Mutations in a minibinder against a DUF433 domain-containing protein

The target is a bacterial DUF433 domain-containing protein.

Target sequence: MGDWQYLVERPHPWRRQLYIKGRKLLASTVWQDMVVNQMSLEEAAENWNLPLAAVEEAIRYCESHQELLKLEAEEERYRLQEQGVSLEPKTTH

Starting binder sequence: MSKDMRRFLEKVLKAIEKGTLSDESIERLVKGSPTFSYVLSGFGKNRKNQAEVIERYAKVLLARPDE

Here is the predicted structure of the unmutated complex.
């Protein structure tokens, strides 16, 4: 219970979240793309050339692994800060 | 950076440029995407500021070499 048919682990120095099988495409990227571009499940499947079931798994995965995704986002932001990158908007309104 | 990630980030920038990244979409990203929630952390709740942060984040990642 918890086996993913369309999601797999890929070797990475610090990222542990799952990718779409056969692609360097994170499950979370599929979900985020749907939100940004207001896509249905069917539209996302067409856009990424994925089975509908794979898109459904990506959504379920993201919903059930929020803490992992949070920790990895923290790591990514930390690495940006190491590069001296500022994301801060210019002055408050 | 992977080819798929680059494609996604370019779509994000296009949505911002076209004005199609709505306040509702930004809110959904903040609430439902730990990635964007943390990218936006500490920058307040102003949607224009949040969109600017997202834009900068996408541009920074897109400047990285592929690998």
């Amino acid at each position: 219970m918890g086996d993913w048919q369309y999601l797999v682990e890929r070797p990475h120095p610090w990222r542990r979240q799952l990718y779409i099988k056969g692609r360097k495409l994170l499950a979370s990227t599929v979900w985020q793309d749907m939100v940004v571009n207001q896509m249905s499940l069917e539209e996302a499947a067409e856009n990424w050339n994925l089975p509908l079931a794979a898109v459904e798994e990506a959504i379920r995965y993201c919903e059930s692994h929020q803490e992992l995704l949070k920790l990895e986002a923290e790591e990514e932001r930390y690495r940006l800060q190491e590069q001296g990158v500022s994301l801060e908007p210019k002055t408050t309104h | 950076m992977s080819k798929d990630m680059r494609r996604f980030l370019e779509k994000v920038l296009k949505a911002i440029e076209k004005g199609t990244l709505s306040d509702e979409s930004i809110e959904r990203l903040v609430k439902g995407s730990p990635t964007f929630s943390y990218v936006l952390s500490g920058f307040g709740k102003n949607r224009k500021n949040q969109a600017e942060v997202i834009e900068r984040y996408a541009k920074v990642l897109l400047a990285r070499p592929d690998e």

All structures and binding effects described here are computational predictions; none was measured.

1. The first mutant is F43Y. Binder Phe43, in helix 3, rests against target Arg77, Leu87, Glu88 and Pro89. The mutant scores below the starting sequence, which remains the working design. No reliable bound structure emerges, but one inference is that the added hydroxyl is costly to bury among these side chains.

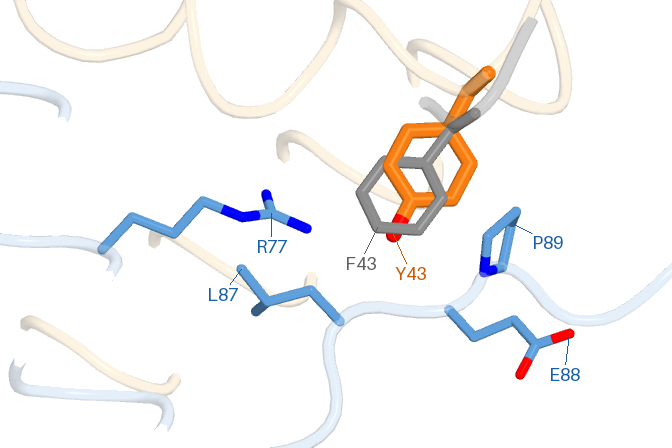
F43Y, with the old side chain in gray, the new one in orange, and target Arg77, Leu87, Glu88 and Pro89 in blue. Only one of the repeated predictions is pictured each time, with dashes for its possible hydrogen bonds; the description keeps to bonds found in a majority of the models.

2. L29Y+N49V changes binder Leu29 in helix 2, which touches target Val35 and Val36, and binder Asn49 in helix 4, which touches target Pro89. The pair is far inferior by the score and is dropped. Its placement is uncertain. Tyrosine may be too bulky beside the two valines, though the mutations cannot be judged separately.

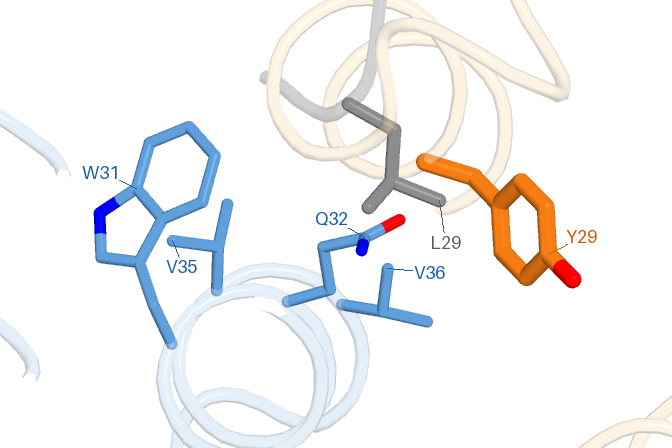
L29Y beside target Trp31, Gln32, Val35 and Val36.

3. S33L replaces a binder loop serine that hydrogen-bonds to target Gln32. This mutant is expected to be a weaker binder, so serine stays. The modelled complex is unreliable, but a leucine side chain cannot form that hydrogen bond, which may account for the loss.

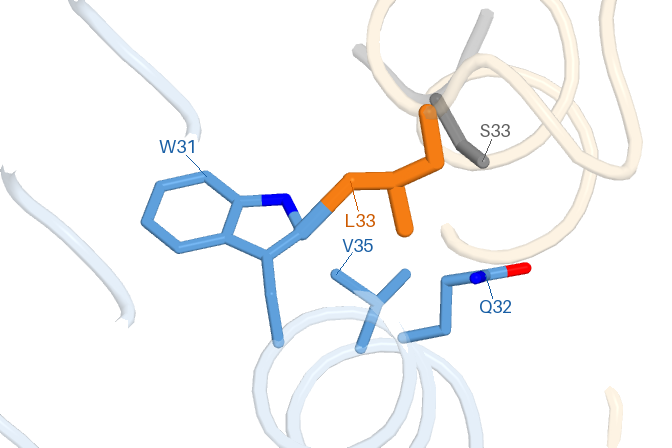
S33L near target Trp31, Gln32 and Val35.

4. In V12I+R28Q, the original binder residues meet adjacent target valines: Val12 in helix 1 contacts Val36, and Arg28 in helix 2 contacts Val35. The mutant scores far below the working design and is set aside. It has no dependable pose. Crowding by isoleucine or the shorter reach of glutamine could be responsible.

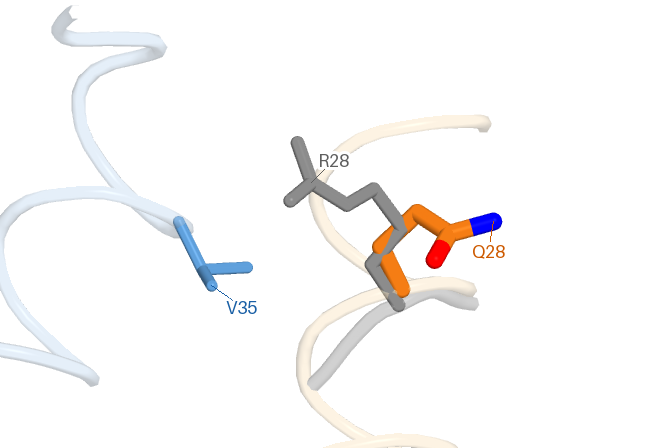
R28Q next to target Val35.

5. R56E reverses a charge in helix 4, where binder Arg56 lies against target Leu87 and hydrogen-bonds to the backbone of target Glu88. A much weaker binder is expected, and arginine is retained. The new contacts are uncertain. Glutamate cannot donate that hydrogen bond and may also be repelled by the acidic Glu88.

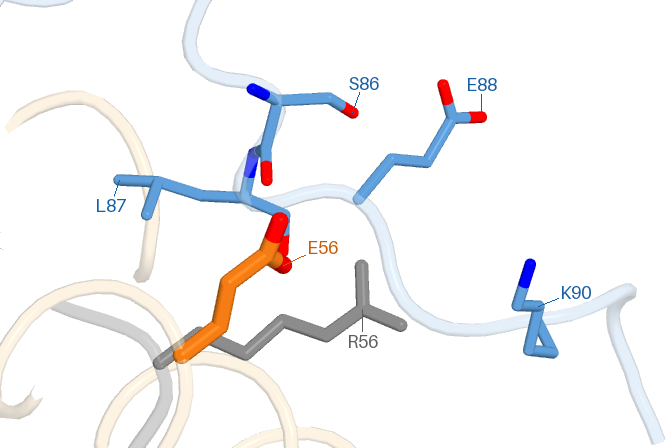
R56E overlaid on the earlier design's pose, with target Ser86, Leu87, Glu88 and Lys90.

6. Y38F removes a hydroxyl from helix 3. Binder Tyr38 lies along target Lys70, Ala73 and Glu74, while its backbone hydrogen-bonds to target Arg77. By the score the mutant is far inferior, and it is not kept. It cannot be placed with confidence. The original contacts do not explain so large a loss, since the hydrogen bond does not use the hydroxyl.

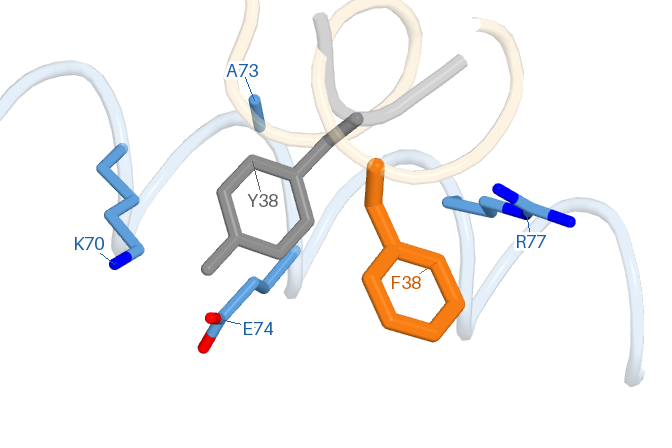
Y38F superimposed on the earlier design's pose, beside target Lys70, Ala73, Glu74 and Arg77.

7. G32L adds a side chain in helix 2, where binder Gly32 only grazes target Trp31 and Gln66. The result scores far below the working design, so glycine stays. No trustworthy complex is predicted. There may be little room here, or the end of the helix may need a backbone shape that glycine adopts most easily.

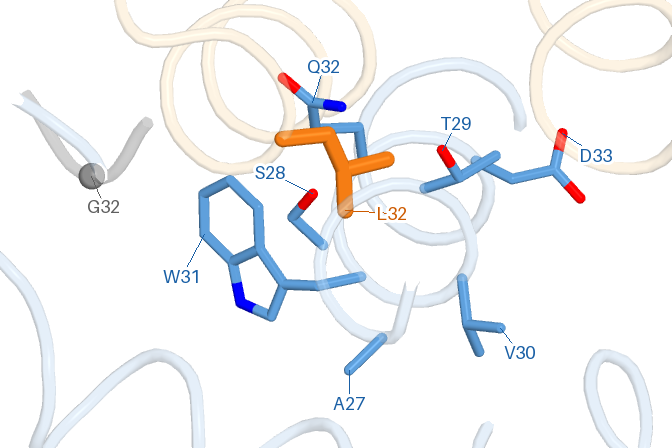
G32L placed on the earlier design's pose, with the target stretch from Ala27 to Asp33.

8. R7E+T35R alters helices 1 and 3. Binder Arg7 hydrogen-bonds to target Asn47, touches Trp48 and sits near the like-charged Arg23; binder Thr35 only brushes target Gln32 and Ala73. The mutant is expected to be a much weaker binder and is discarded. Its binding mode is unresolved. Any relief of charge repulsion may be outweighed by lost hydrogen bonds or by the bulk of the new arginine.

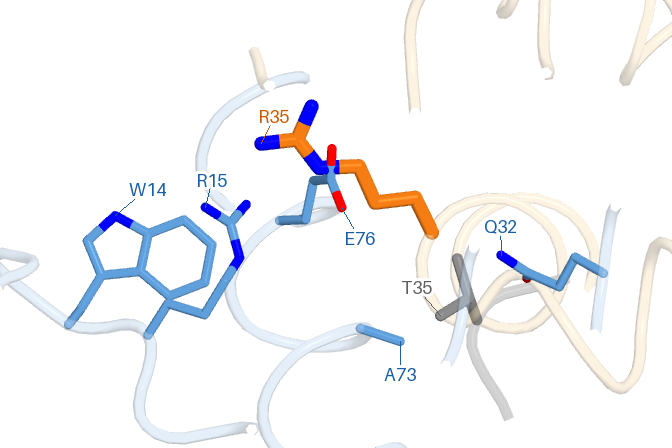
T35R overlaid on the earlier design's pose, among target Trp14, Arg15, Gln32, Ala73 and Glu76.

9. D4Y replaces binder Asp4 in helix 1, which forms a salt bridge with target Arg23 and touches Leu25 and Trp48. The mutant is superior by the score and becomes the working design. The binder shifts, and Tyr4 settles against target Asn37, Met39 and Asn47. Binder Ser2 leaves target Lys24 for Asp33 and Trp48, binder Met5 reaches target Val36, and binder Arg7 moves away from target Arg23. The gain plausibly reflects both the ring's packing and this wider rearrangement, which together appear to outweigh the lost salt bridge.

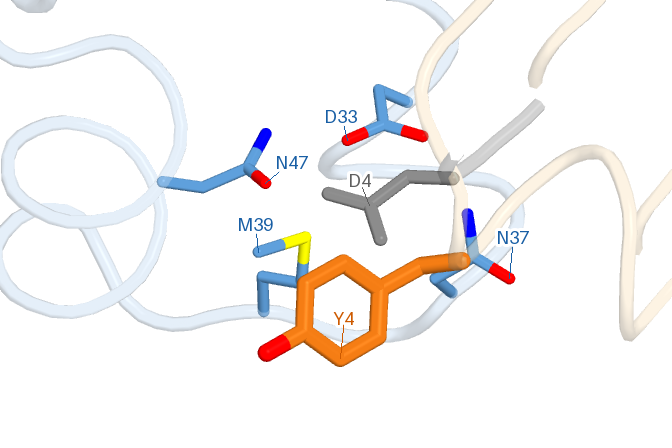
D4Y, with the earlier binder laid onto the mutant's pose, near target Asp33, Asn37, Met39 and Asn47.

10. G32S+V39I enlarges two binder residues. In the shifted pose, Gly32 lightly touches target Trp31, Gln32, Val35 and Val36, while Val39 in helix 3 contacts target Arg77 and Leu87. This pair scores far below the working design and is not carried forward. No reliable pose results. A need for glycine at binder position 32 would agree with mutant 7, but isoleucine may contribute too.

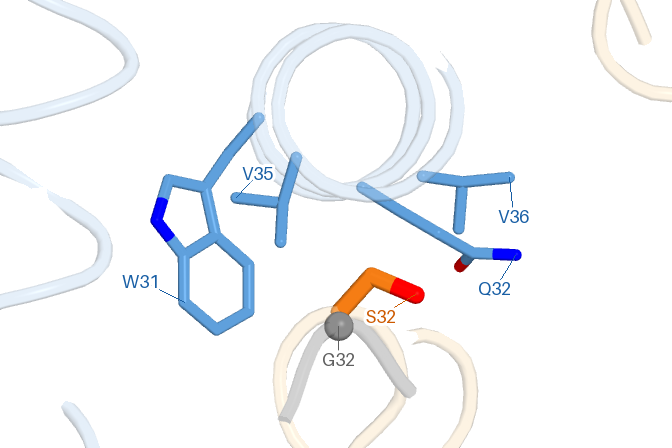
G32S beside target Trp31, Gln32, Val35 and Val36.

11. Y4E+G32L changes binder Tyr4, which rests on target Asn37, Met39 and Asn47, and binder Gly32, which skims the target helix around Trp31. The combination is far inferior by the score, leaving the working design unchanged. Its contacts cannot be assigned confidently. G32L alone was already very damaging in the earlier background, so little can be inferred about glutamate at position 4.

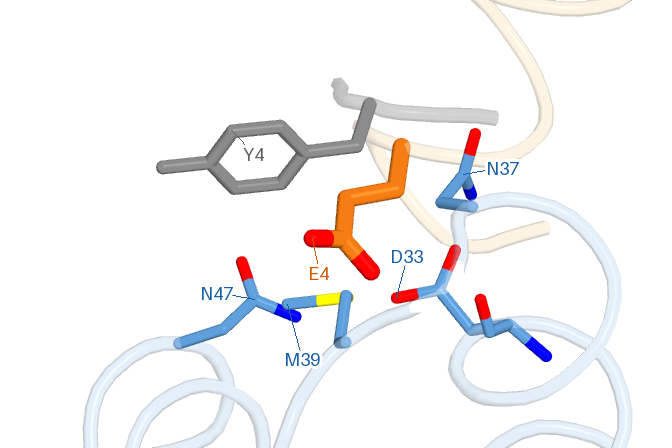
Y4E superimposed on the earlier design's pose, with target Asp33, Asn37, Met39 and Asn47.

12. V39L+N49D involves binder Val39, against target Arg77 and Leu87, and binder Asn49, against target Pro89. The mutant scores above the working design, and both mutations are carried forward. The new residues keep those partners, and Asp49 adds a hydrogen bond to target Thr91 that does not persist in later models. Binder Phe43, Glu52 and Arg56 gain packing with target Arg77, Pro89 and Leu87, respectively, while binder Val53 and Val60 lose target Leu87 and Val85. Leucine may fill the space more snugly, or aspartate may suit the loop's edge; neither is tested alone.

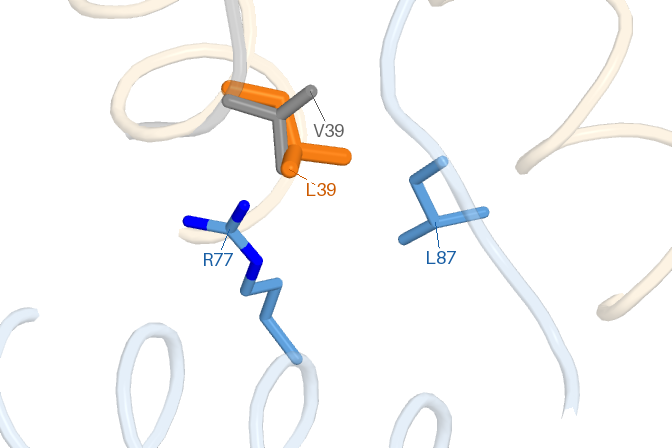
V39L with target Arg77 and Leu87.

13. G42V changes binder Gly42 in helix 3, which has no consistent contact with the target. The mutant is expected to be a stronger binder and becomes the working design. Valine makes no steady contact either, although binder Arg56 gains a hydrogen bond to target Ser86. The effect is probably indirect, perhaps through a less flexible backbone next to binder Phe43.

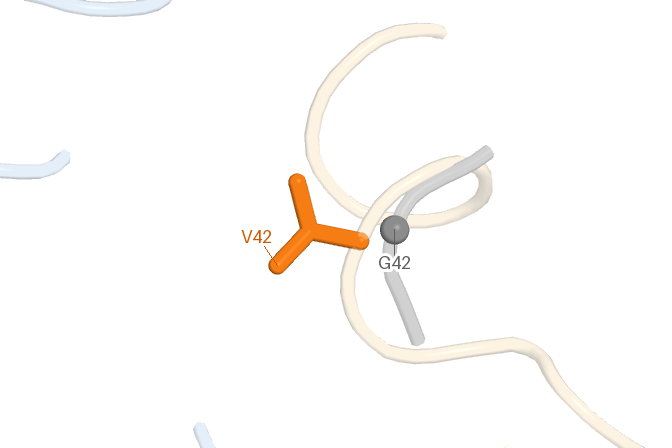
G42V, with no target residue close enough to be drawn.

14. E52I replaces binder Glu52 in helix 4, which touches target Pro89 and hydrogen-bonds to the backbone of target Lys90. It scores about level with the working design, so glutamate stays. Isoleucine keeps the proline contact without the hydrogen bond. Binder Arg56 also loses its bond to the target Ser86 backbone, and binder Tyr57 loses contact with target Leu87. Nonpolar packing against the proline may offset these losses.

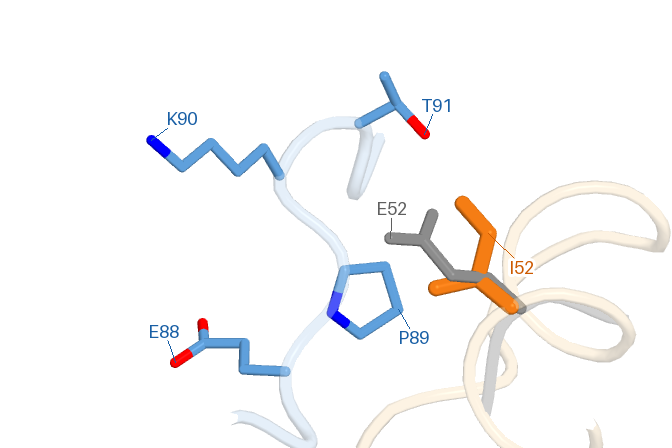
E52I alongside target Glu88, Pro89, Lys90 and Thr91.

15. R64A shortens binder Arg64, a loop residue near the C terminus that forms a salt bridge with target Glu76. Predicted binding is essentially unchanged, and the mutation is not adopted. Alanine has no lasting target contact. The salt bridge therefore seems to contribute little, as is common when charges are mobile and exposed to water.

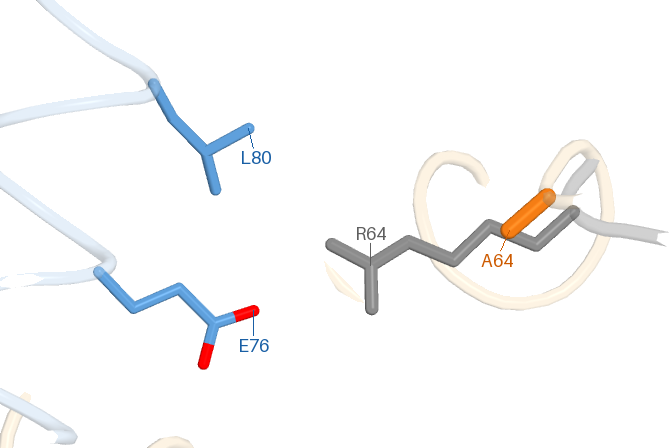
R64A near target Glu76 and Leu80.

16. F8S+F43E makes two aromatic binder positions polar. Phe8 in helix 1 touches target Val36, and Phe43 lies against target Arg77, Glu88 and Pro89. The mutant is inferior by the score, and both phenylalanines stay. Ser8 hydrogen-bonds to target Asn37. Glu43 forms a salt bridge with Arg77 and still touches Glu88 and Pro89, bringing two negative charges together. Binder Val42 gains contact with target Arg77, while binder Pro34 loses target Gln32. The new polar bonds probably fail to repay the repulsion and lost ring packing, though each mutation's share is unknown.

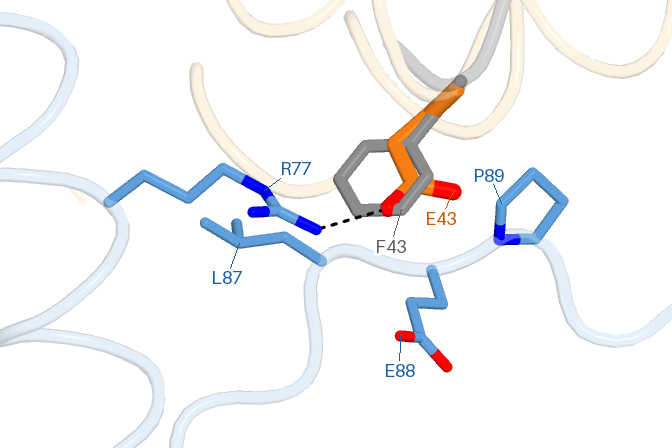
F43E among target Arg77, Leu87, Glu88 and Pro89.

17. D49L puts a nonpolar side chain in place of binder Asp49, which rests against target Pro89. The score is about the same, and aspartate is kept. Leucine touches target Pro89 and Thr92. Binder Arg56 gains contact with target Glu88 but loses a hydrogen bond to Ser86, and binder Val53 loses target Pro89. These gains and losses may roughly cancel.

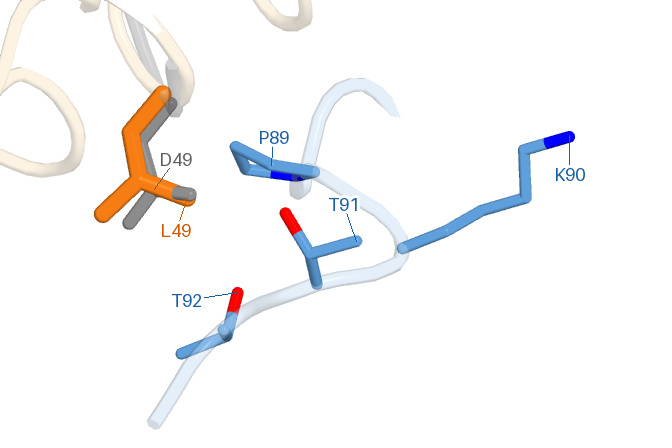
D49L beside target Pro89, Lys90, Thr91 and Thr92.

18. D49A trims the same binder aspartate, beside target Pro89, to a methyl group. The mutant scores neither clearly above nor clearly below the working design, which stands. Alanine still reaches the proline. Together with mutant 17, this suggests that neither negative charge nor a particular size is essential here.

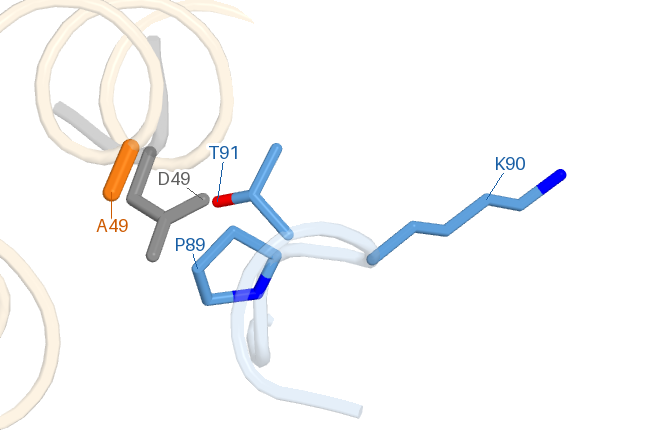
D49A near target Pro89, Lys90 and Thr91.

The best design overall is mutant 13, which carries D4Y+V39L+G42V+N49D. It scores far above the starting design, and its interface is predicted with confidence.

Final binder sequence: MSKYMRRFLEKVLKAIEKGTLSDESIERLVKGSPTFSYLLSVFGKNRKDQAEVIERYAKVLLARPDE

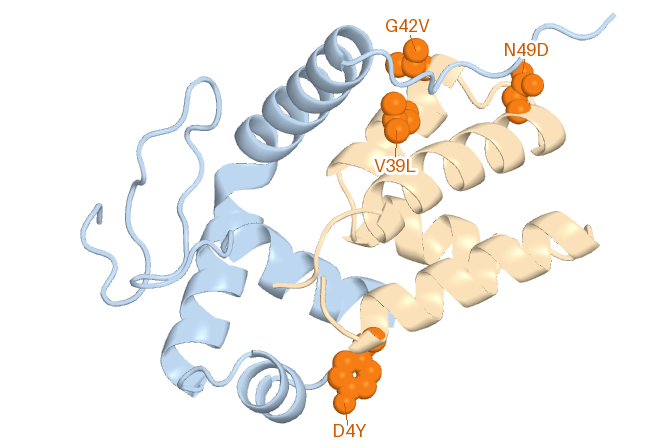
The whole final complex, with the target in pale blue, the binder in pale orange, and side chains that differ from the start as orange spheres.

The predictions favor a binder that covers two regions of this target. At the patch around target Val36, Asn37, Met39 and Asn47, they favor tyrosine over aspartate at binder position 4, with nonpolar Met5 and Phe8 alongside. At the target helix bearing Ala73 to Leu80 and the loop from Ser86 to Pro89, they favor aromatic and aliphatic packing, supplied by binder Tyr38, Leu39, Phe43 and Tyr57, plus hydrogen bonds from binder Arg56. The rings are not interchangeable: in the starting background, position 38 prefers tyrosine and position 43 phenylalanine.

Elsewhere on the binder, the predictions favor glycine at 32 and valine at 42, although neither makes much direct contact. Positions 49, 52 and 64 are more permissive, each accepting a nonpolar replacement for its charge. The changes to avoid, by these predictions, are bulk at 32, leucine in place of Ser33, a negative charge at 56, and trading the rings at both 8 and 43 for polar side chains.